# Substitutions in a minibinder against the ribonuclease VapC

The target is the ribonuclease VapC from Actinomycetes, possibly a single domain of it: MIALDASVLIAVLRSADPHHDAALGVFERDDEFVAHTLTLAEVLTGAVRTGQDQELVDLFTRLGIQELGRLENEALRLARLRAETPLKLPDCCVLLAAESQLAALATFDARLAATAAGRGVSVIGG

The starting design is a 93-residue minibinder: MSKRSPKEERKQAVKEIRYNNPDYVAELAKHGTIEELEDMLEVSNDMIDALLEKYDYDFEKMTPHDQQKLISKIEVRQKQYKVLDERRKRGNQ

Modelled complex:
């Protein structure tokens, strides 16, 4: 199972992104994909503003991305991650998704990658 | 129109994203095999058919945005046919 960061989702959607091919490579892996509700909401915001939101939701379904719903004690677990790491809350959601699902974490953000690796999470990307 | 398993659907979605990338399409035009070019053309046909099917194959029912999208996809497909035809004459070299 692979927990997805917004940087991977954005990169796969933008052909001009320097990580576009690497992001496509993530979805070519024989694995399952999960993303936190907040991560999906961040990526969907632009599509809502342009009226393309349903198309993007449909694409996420076709890519096999499962939405990770609310976790038990999620507020406290996020607060602990925010207090114990240099990460801001959106990245804490991605890290919580990876830790709670015992998943690898796919990201192109160096700080999130380093923080996840330091906590024993397998990182894809870099 | 095809019915796909979830894994097949993801592979199709990845192909559609890849074939909408101008840099990748340009690479295939220069160095792609006949088989790769045929796969790209098949995906282009599928995307055009899906867009038309959304409007019951009636162009006049389409939104202006989707009309322009369709026109652009057809133009890209015409270029793909030309490249494939040329490649079939010289082979995969």
């Amino acid at each position: 199972m692979i927990a997805l960061d917004a940087s991977v989702l954005i990169a796969v959607l933008r052909s001009a992104d320097p990580h576009h091919d690497a992001a496509l490579g993530v979805f070519e892996r024989d694995d399952e994909f999960v993303a936190h509700t907040l991560t999906l909401a961040e990526v969907l915001t632009g599509a809502v503003r342009t009226g393309q939101d349903q198309e993007l939701v449909d694409l996420f379904t076709r890519l096999g991305i499962q939405e990770l719903g609310r976790l038990e004690n999620e507020a406290l677990r996020l607060a602990r991650l925010r207090a114990e790491t240099p990460l801001k809350l959106p990245d804490c959601c991605v890290l919580l998704a990876a830790e709670s699902q015992l998943a690898a974490l796919a990201t192109f953000d160096a700080r999130l990658a380093a923080t996840a690796a330091g906590r024993g999470v397998s990182v894809i990307g870099g | 129109m095809s019915k796909r398993s979830p894994k097949e659907e993801r592979k199709q979605a990845v192909k559609e994203i890849r074939y909408n990338n101008p840099d990748y399409v340009a690479e295939l035009a220069k160095h792609g095999t006949i088989e790769e070019l045929e796969d790209m053309l098949e995906v282009s046909n599928d995307m055009i058919d899906a867009l038309l099917e959304k409007y019951d194959y009636d162009f006049e029912k389409m939104t202006p945005h989707d009309q322009q999208k369709l026109i652009s996809k057809i133009e890209v497909r015409q270029k793909q046919y030309k490249v494939l035809d040329e490649r079939r004459k010289r082979g995969n070299q």

The site combines a hydrophobic patch on the target (Leu24, Phe27, Phe33, Leu63) with the charged residues Glu28, Asp30, Glu55 and Arg62. The binder meets it mainly through helix 1, with Lys69 reaching in from helix 4. Nothing here is measured in a lab: the structures and the outcomes are all computed. Each round is made on the working design, the best so far, and compared with it.

## Round 1: R10D+R18L

I'd call R10D+R18L a heavy loser for predicted binding. In helix 1, the binder's Arg10 hydrogen-bonds to the target backbone at Phe27, Arg29 and Asp31 and rests against Phe33 and Leu63. Binder Arg18 lies on target Leu24 and forms a salt bridge with Glu28. The variant cannot be placed on the target with confidence. Aspartate lacks arginine's reach and hydrogen-bond donors, and leucine cannot pair with an acid, so either could be responsible. The starting design stays.

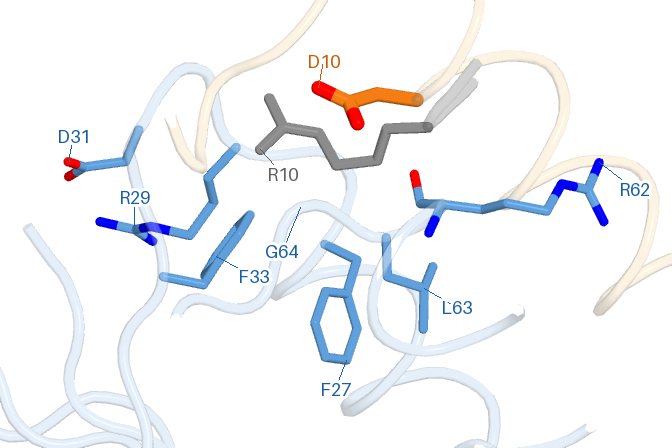
R10D, with the variant laid onto the earlier pose, showing the old side chain in gray, the new one in orange and target residues including Phe27, Arg29, Asp31 and Phe33 in blue. Throughout, dashed lines are the polar contacts of just the one model drawn; the description keeps to bonds found in a majority of the models.

## Round 2: L41V+D85E

The predicted interaction between the target and the L41V+D85E variant is essentially unaffected. Binder positions 41, in helix 3, and 85, in helix 4, make no lasting contact with the target before or after. Both substitutions preserve the character of the side chain, and neither is carried forward.

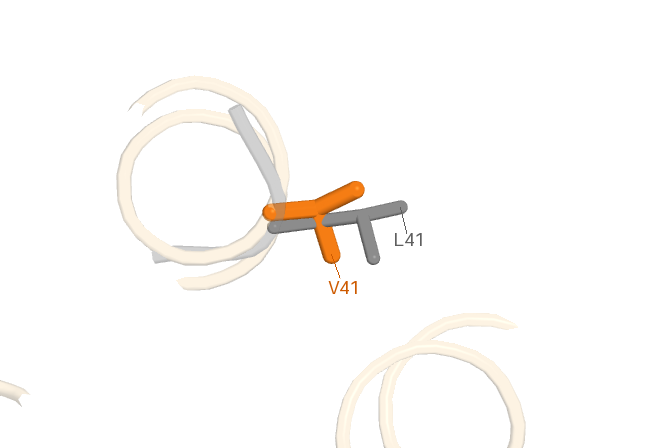
L41V, with no target residue close enough to be drawn.

## Round 3: D46A

D46A renders the binder more potent in the prediction. Neither the aspartate nor the alanine at this helix 3 position holds a contact with the target, so the interface offers no direct explanation. Alanine favors a helix more than aspartate does, which may steady the binder's fold. D46A enters the working design.

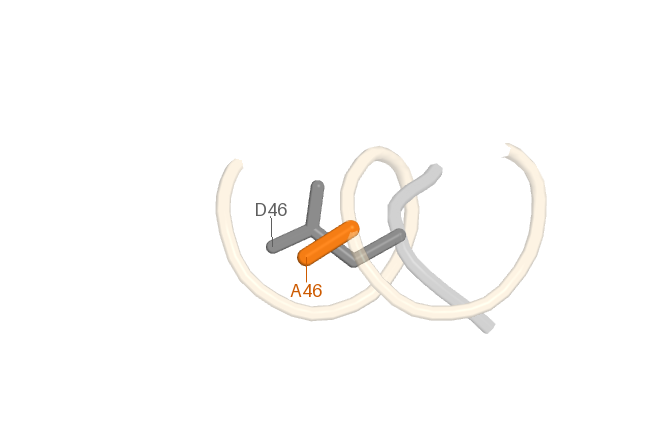
D46A, with no target residue in range of the close-up.

## Round 4: A50D+E53A

I'd call A50D+E53A a winner for modelled binding. The pair effectively moves an acid about one turn along the binder's helix 3, on the same face as position 46, leaving net charge unchanged. Neither position engages the target in either form, so the benefit is presumably indirect, and I can't divide it between them. The working design now carries D46A+A50D+E53A.

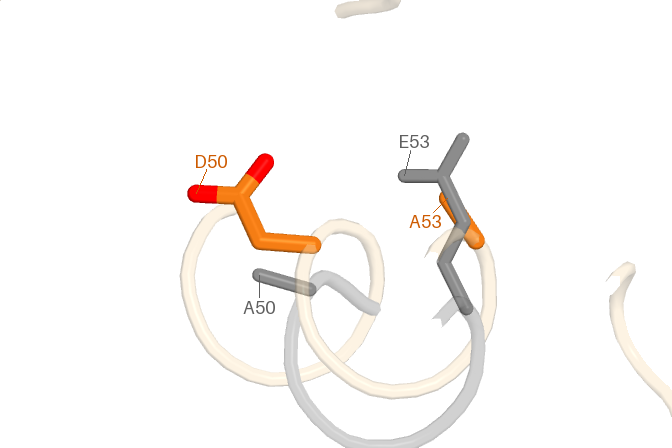
A50D and E53A, with no target residue near enough to show.

## Round 5: Y81E

The computed interaction between the target and the Y81E variant stays about the same. Trading an aromatic ring for an acid is chemically drastic, but this position in the binder's helix 4 has no steady hold on the target with either residue. The working design keeps Tyr81.

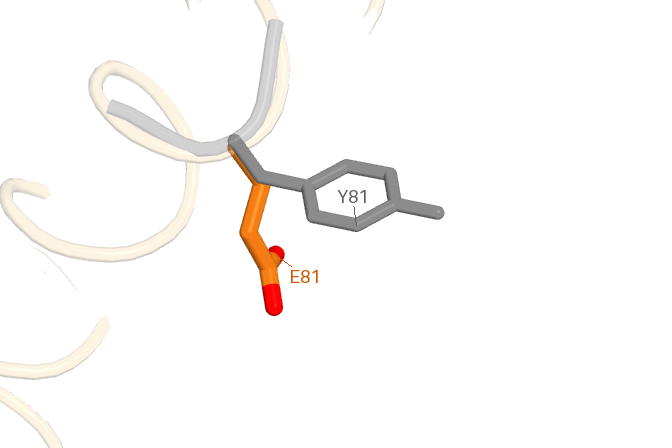
Y81E, with no target residue close enough to appear.

## Round 6: M1Q+K73Y

M1Q+K73Y renders the binder far less potent, as modelled. Met1 is at the binder's N-terminus and Lys73 is in helix 4, and neither they nor their replacements keep a contact with the target. The contacts don't explain the loss, and this round alone cannot assign it to either substitution. Both are dropped.

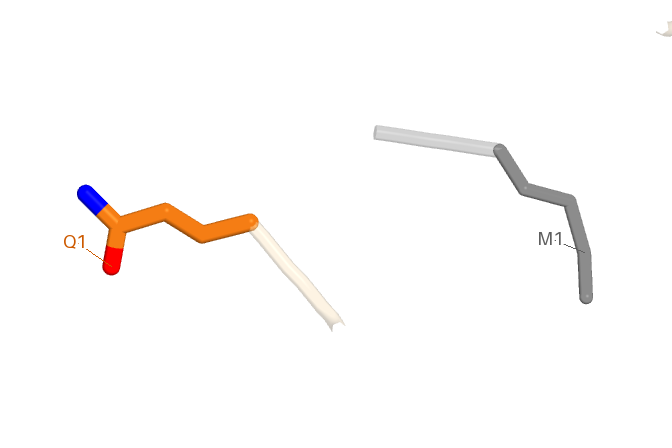
M1Q, with the old binder laid onto the new pose and no target residue near enough to draw.

## Round 7: E9H+I17M

I'd call E9H+I17M a loser for predicted binding, by a wide margin. In helix 1, the binder's Glu9 lies against target Arg62 and forms a salt bridge with it, whereas histidine only grazes it. Binder Met17 covers the same hydrophobic residues as Ile17 does in the working design: target Val12, Leu24, Leu59 and Leu63. Elsewhere, binder Val14 picks up target Leu24, and binder Arg4 is no longer near Arg62.

The lost salt bridge is the obvious suspect, though flexible methionine could also fit less well than isoleucine. The pair is set aside.

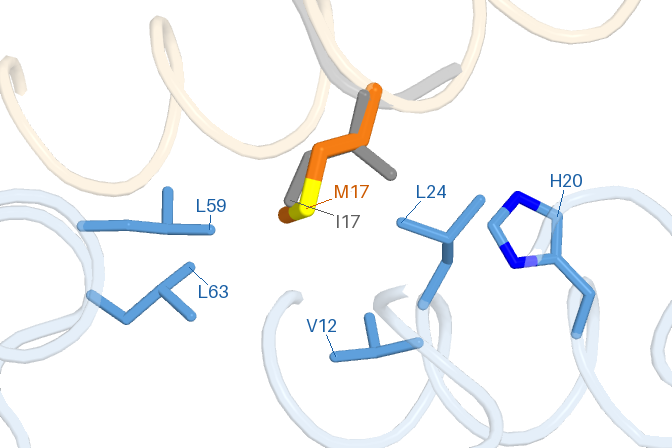
I17M beside target Val12, His20, Leu24, Leu59 and Leu63.

## Round 8: E9G

The predicted interaction between the target and the E9G variant suffers badly. With no side chain at binder position 9, both the salt bridge and the packing against target Arg62 go, and binder Arg4 again loses its proximity to Arg62. Glycine also tends to loosen helices, so I suspect a less stable helix 1 adds to the cost. Glu9 is retained.

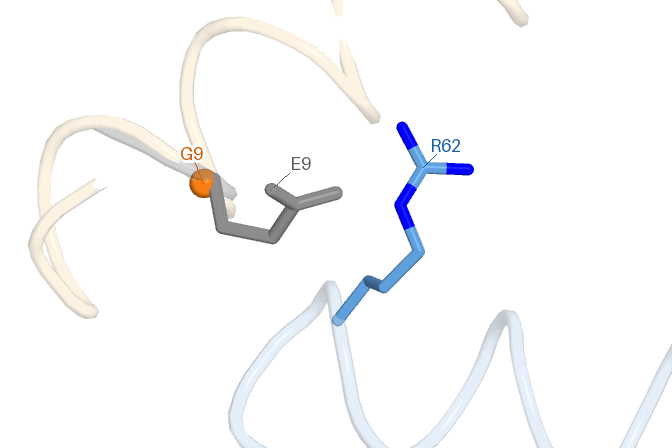
E9G next to target Arg62.

## Round 9: V76L

V76L renders the binder much less potent in the model. Position 76, in the binder's helix 4, has no persistent target contact as valine or leucine, so the contacts leave this unexplained. The larger, differently branched leucine might disturb how the binder's own helices fit together. Val76 stays.

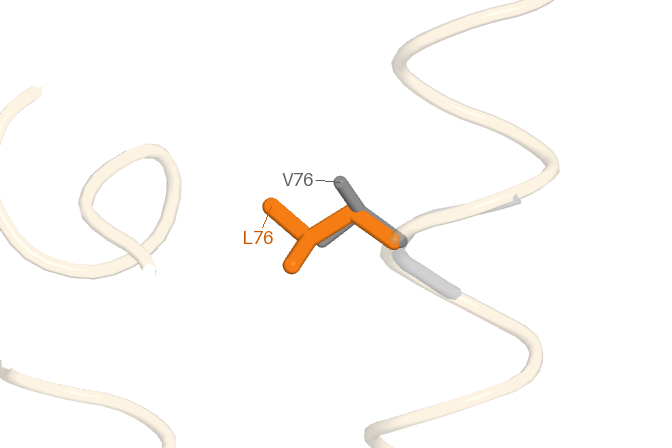
V76L, with the old binder laid onto the new pose and no target residue close enough to show.

## Round 10: K73Y

I'd call K73Y a heavy loser for computed binding. Binder position 73 still makes no steady target contact, but the interface changes elsewhere: binder His65 gains a hydrogen bond to target Glu55, while binder Val14 comes off target Phe27. The bulky ring may be shifting how the binder sits. K73Y is thus enough to produce a loss like that of round 6, which leaves M1Q's own effect unknown. The working design keeps Lys73.

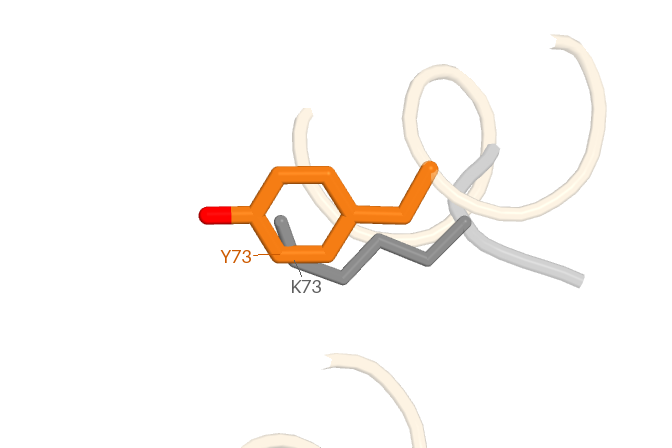
K73Y, with no target residue within drawing range.

## Round 11: P6Q+R18M

The modelled interaction between the target and the P6Q+R18M variant suffers severely. Near the start of helix 1, the binder's Pro6 only brushes target Arg62, while glutamine hydrogen-bonds to the target backbone at Thr61 and Arg62 and rests on Gly64. Binder Met18 still lies on target Leu24 but has no charge to offer Glu28.

The added contacts do not make this a better design. Losing the salt bridge could account for that, as could losing proline's rigidity. Neither substitution is kept.

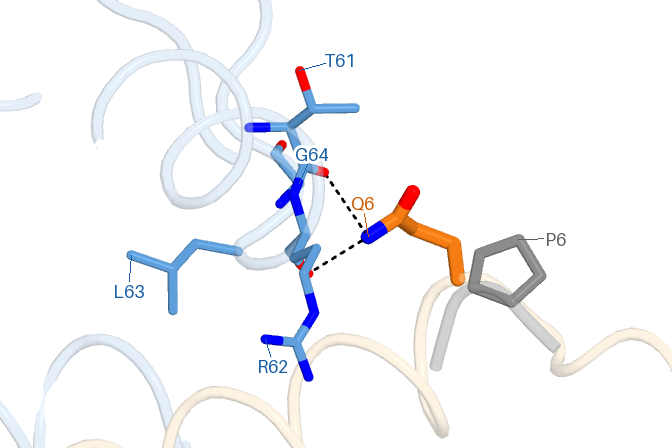
P6Q alongside target Thr61, Arg62, Leu63 and Gly64.

## Round 12: E16Q

E16Q renders the binder less potent, according to the prediction. The binder's Glu16, in helix 1, forms a salt bridge with target Arg62. Glutamine has nearly the same shape and still reaches the arginine, but with a neutral hydrogen bond. I infer that the charge contributes something that shape alone cannot. Glu16 stays.

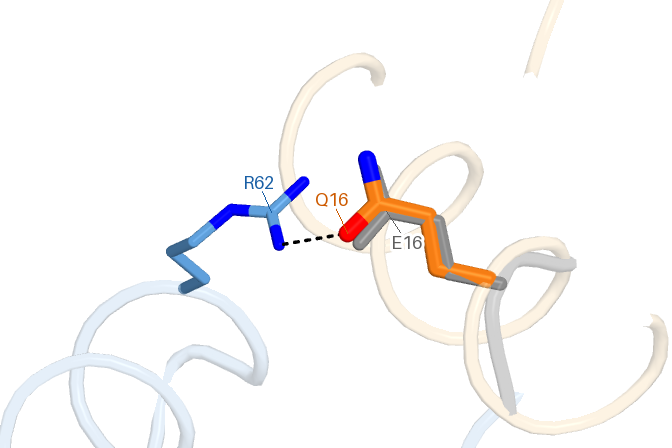
E16Q beside target Arg62.

## Round 13: Q80H+Y81E

I'd call Q80H+Y81E a loser for predicted binding. These neighbors in the binder's helix 4 have no lasting target contact before or after, so the structural cause is unclear. Since Y81E alone made little difference, suspicion falls on Q80H, either by itself or in combination with the new acid. The working design is unchanged.

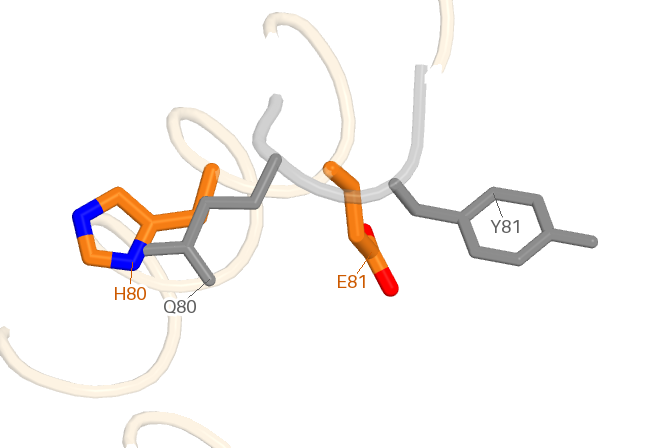
Q80H and Y81E, with no target residue near enough to appear.

## Round 14: E16D

The computed interaction between the target and the E16D variant suffers greatly. Binder Asp16 keeps the salt bridge to target Arg62, but the one between binder Lys69 and target Glu55 disappears. Aspartate is a methylene shorter and less suited to a helix, so reaching the arginine may pull the binder out of position. As this costs more than glutamine did, length seems to matter at least as much as charge. The glutamate is kept.

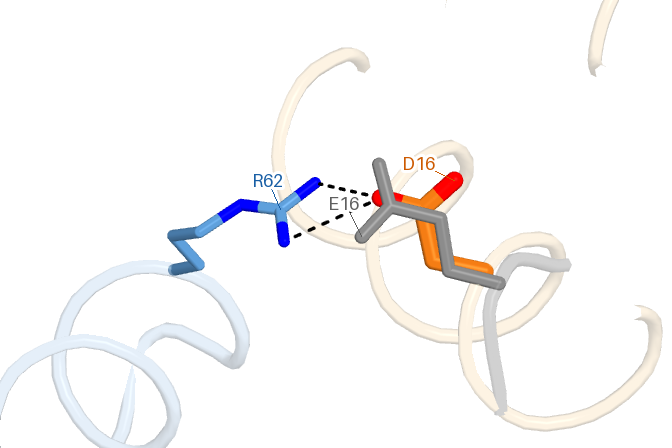
E16D with target Arg62.

## Round 15: E9V

E9V renders the binder less potent in the prediction. Binder Val9 still lies against target Arg62 but cannot form the salt bridge. Binder Arg10 also trades its backbone hydrogen bond to target Arg29 for one to Leu63, and binder Arg4 is no longer close to Arg62. The loss is milder than with glycine, perhaps because a side chain here preserves some packing and helix stability. Glu9 remains.

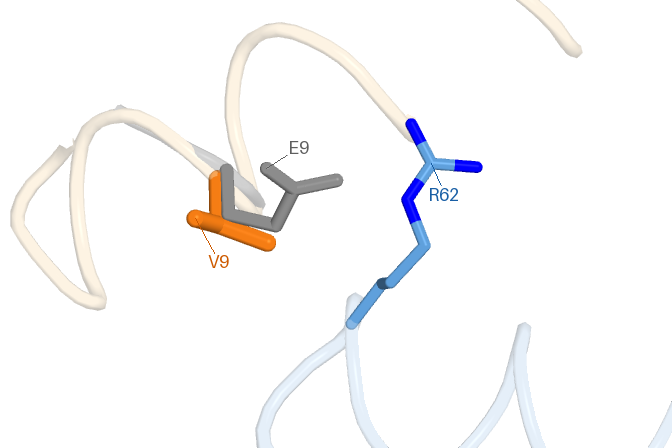
E9V against target Arg62.

## Round 16: Q12K+R18F

I'd call Q12K+R18F a loser for modelled binding, and a big one. The binder's Gln12, in helix 1, makes only glancing contact with target Arg62, and Arg18 engages target Leu24 and Glu28. No reliable pose emerges for the variant, so the new contacts are unknown. Lysine could bring a repulsive charge near Arg62, and phenylalanine cannot pair with Glu28. Both are discarded.

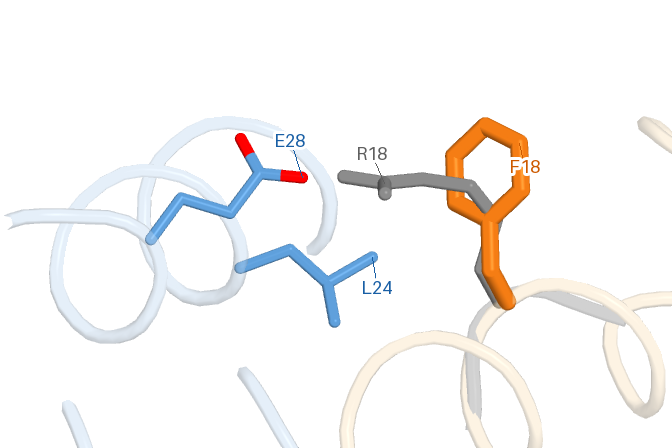
R18F with target Leu24 and Glu28.

## Round 17: R4M

The predicted interaction between the target and the R4M variant suffers sharply. The binder's Arg4, in the loop before helix 1, sits near target Arg62, a like-charge pairing that looks worth removing. Yet methionine makes no steady target contact, and binder Val14 loses its packing on target Phe27. Arg4 may help position the helix, though the contacts don't show how. It stays in the working design.

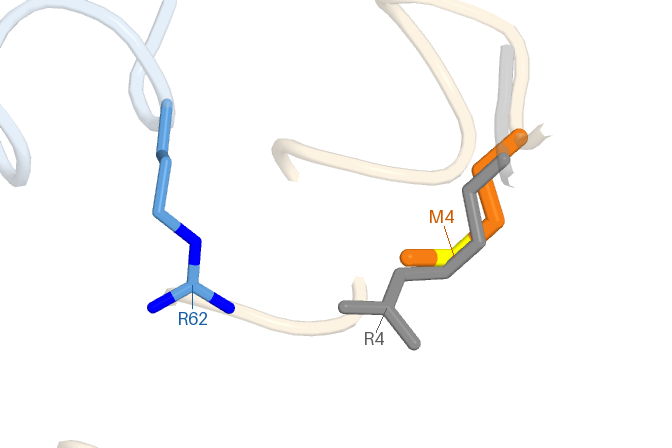
R4M and target Arg62.

## Round 18: E9L+R18E

E9L+R18E renders the binder far less potent, as computed. The variant has no trustworthy placement on the target. Leucine removes the binder acid that pairs with target Arg62, while glutamate at binder position 18 would put a negative charge beside target Glu28. Giving up salt bridges at both ends of helix 1 plausibly explains the result, but I can't apportion it. The pair is not carried forward.

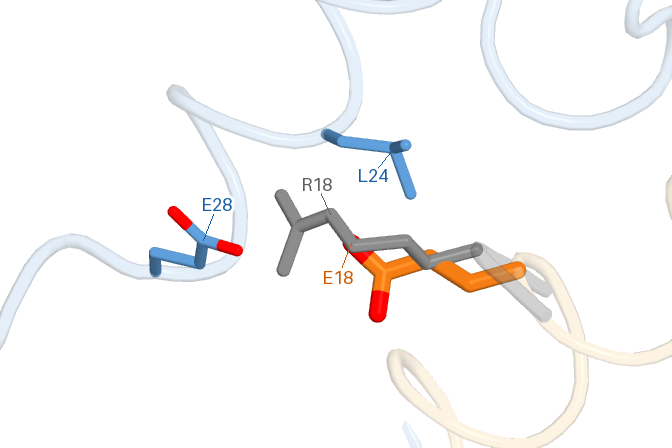
R18E with target Leu24 and Glu28.

## Round 19: E9K

I'd call E9K a loser for predicted binding. Binder Lys9 makes only slight contact with target Arg62, giving up both the packing and the salt bridge. Reversing the charge nevertheless costs less than glycine did, perhaps because lysine suits a helix and can bend away from the arginine. Glu9 is retained.

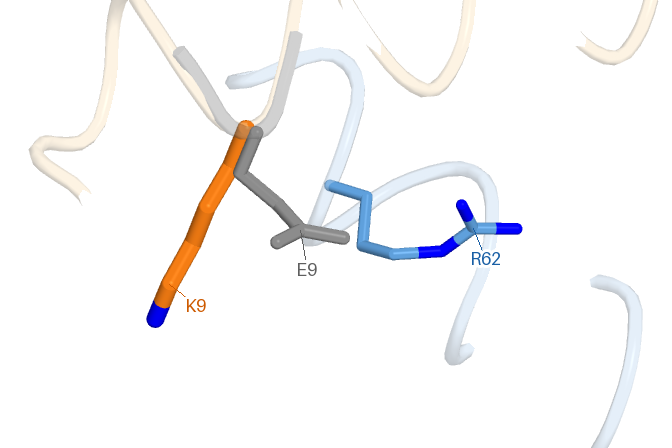
E9K near target Arg62.

## The final design

The best design overall is D46A+A50D+E53A, predicted to bind far better than the start and with a confidently modelled interface: MSKRSPKEERKQAVKEIRYNNPDYVAELAKHGTIEELEDMLEVSNAMIDDLLAKYDYDFEKMTPHDQQKLISKIEVRQKQYKVLDERRKRGNQ

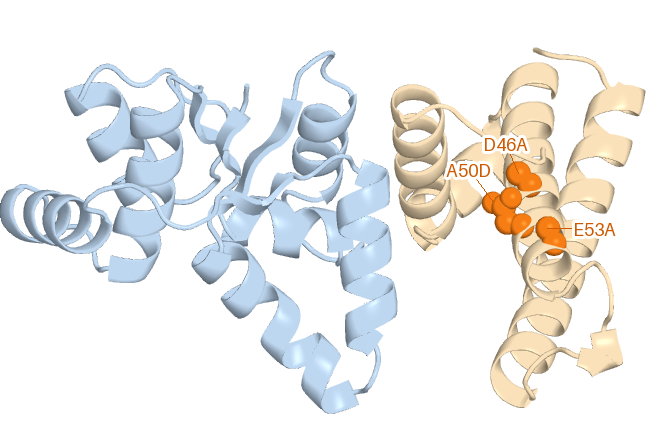
The whole final complex, with the target pale blue, the binder pale orange and the side chains that differ from the start as orange spheres.

## What this target wants from a binder

The predictions favor a helix that offers acids to target Arg62, hydrophobic side chains to the patch around Leu24, and bases to the Glu28–Asp31 stretch. Binder positions 9 and 16 do best as glutamate: each single replacement lowers predicted binding, even the aspartate that keeps its salt bridge. Binder Ala13 also rests on Arg62, Val14 on target Phe27 and Glu28, and Ile17 on target Val12, Leu24, Leu59 and Leu63, although none of these is varied alone.

On the basic side, the favored design keeps Arg10 for the target backbone at Arg29 and Asp31, and Arg18 for target Leu24 and Glu28. Every variant lacking either fares far worse, but always with a second substitution, so their individual weight is inferred. Binder Lys7 and Lys69 add salt bridges to target Asp30 and Glu55.

The models argue against removing Arg4 just because it faces a like charge, and against assuming that positions without target contacts are free to change, given the large predicted cost of K73Y and V76L. The gains also come from outside the interface: the predictions favor helix 3 with Ala46 and the Asp50 and Ala53 pair, behind an unaltered helix 1.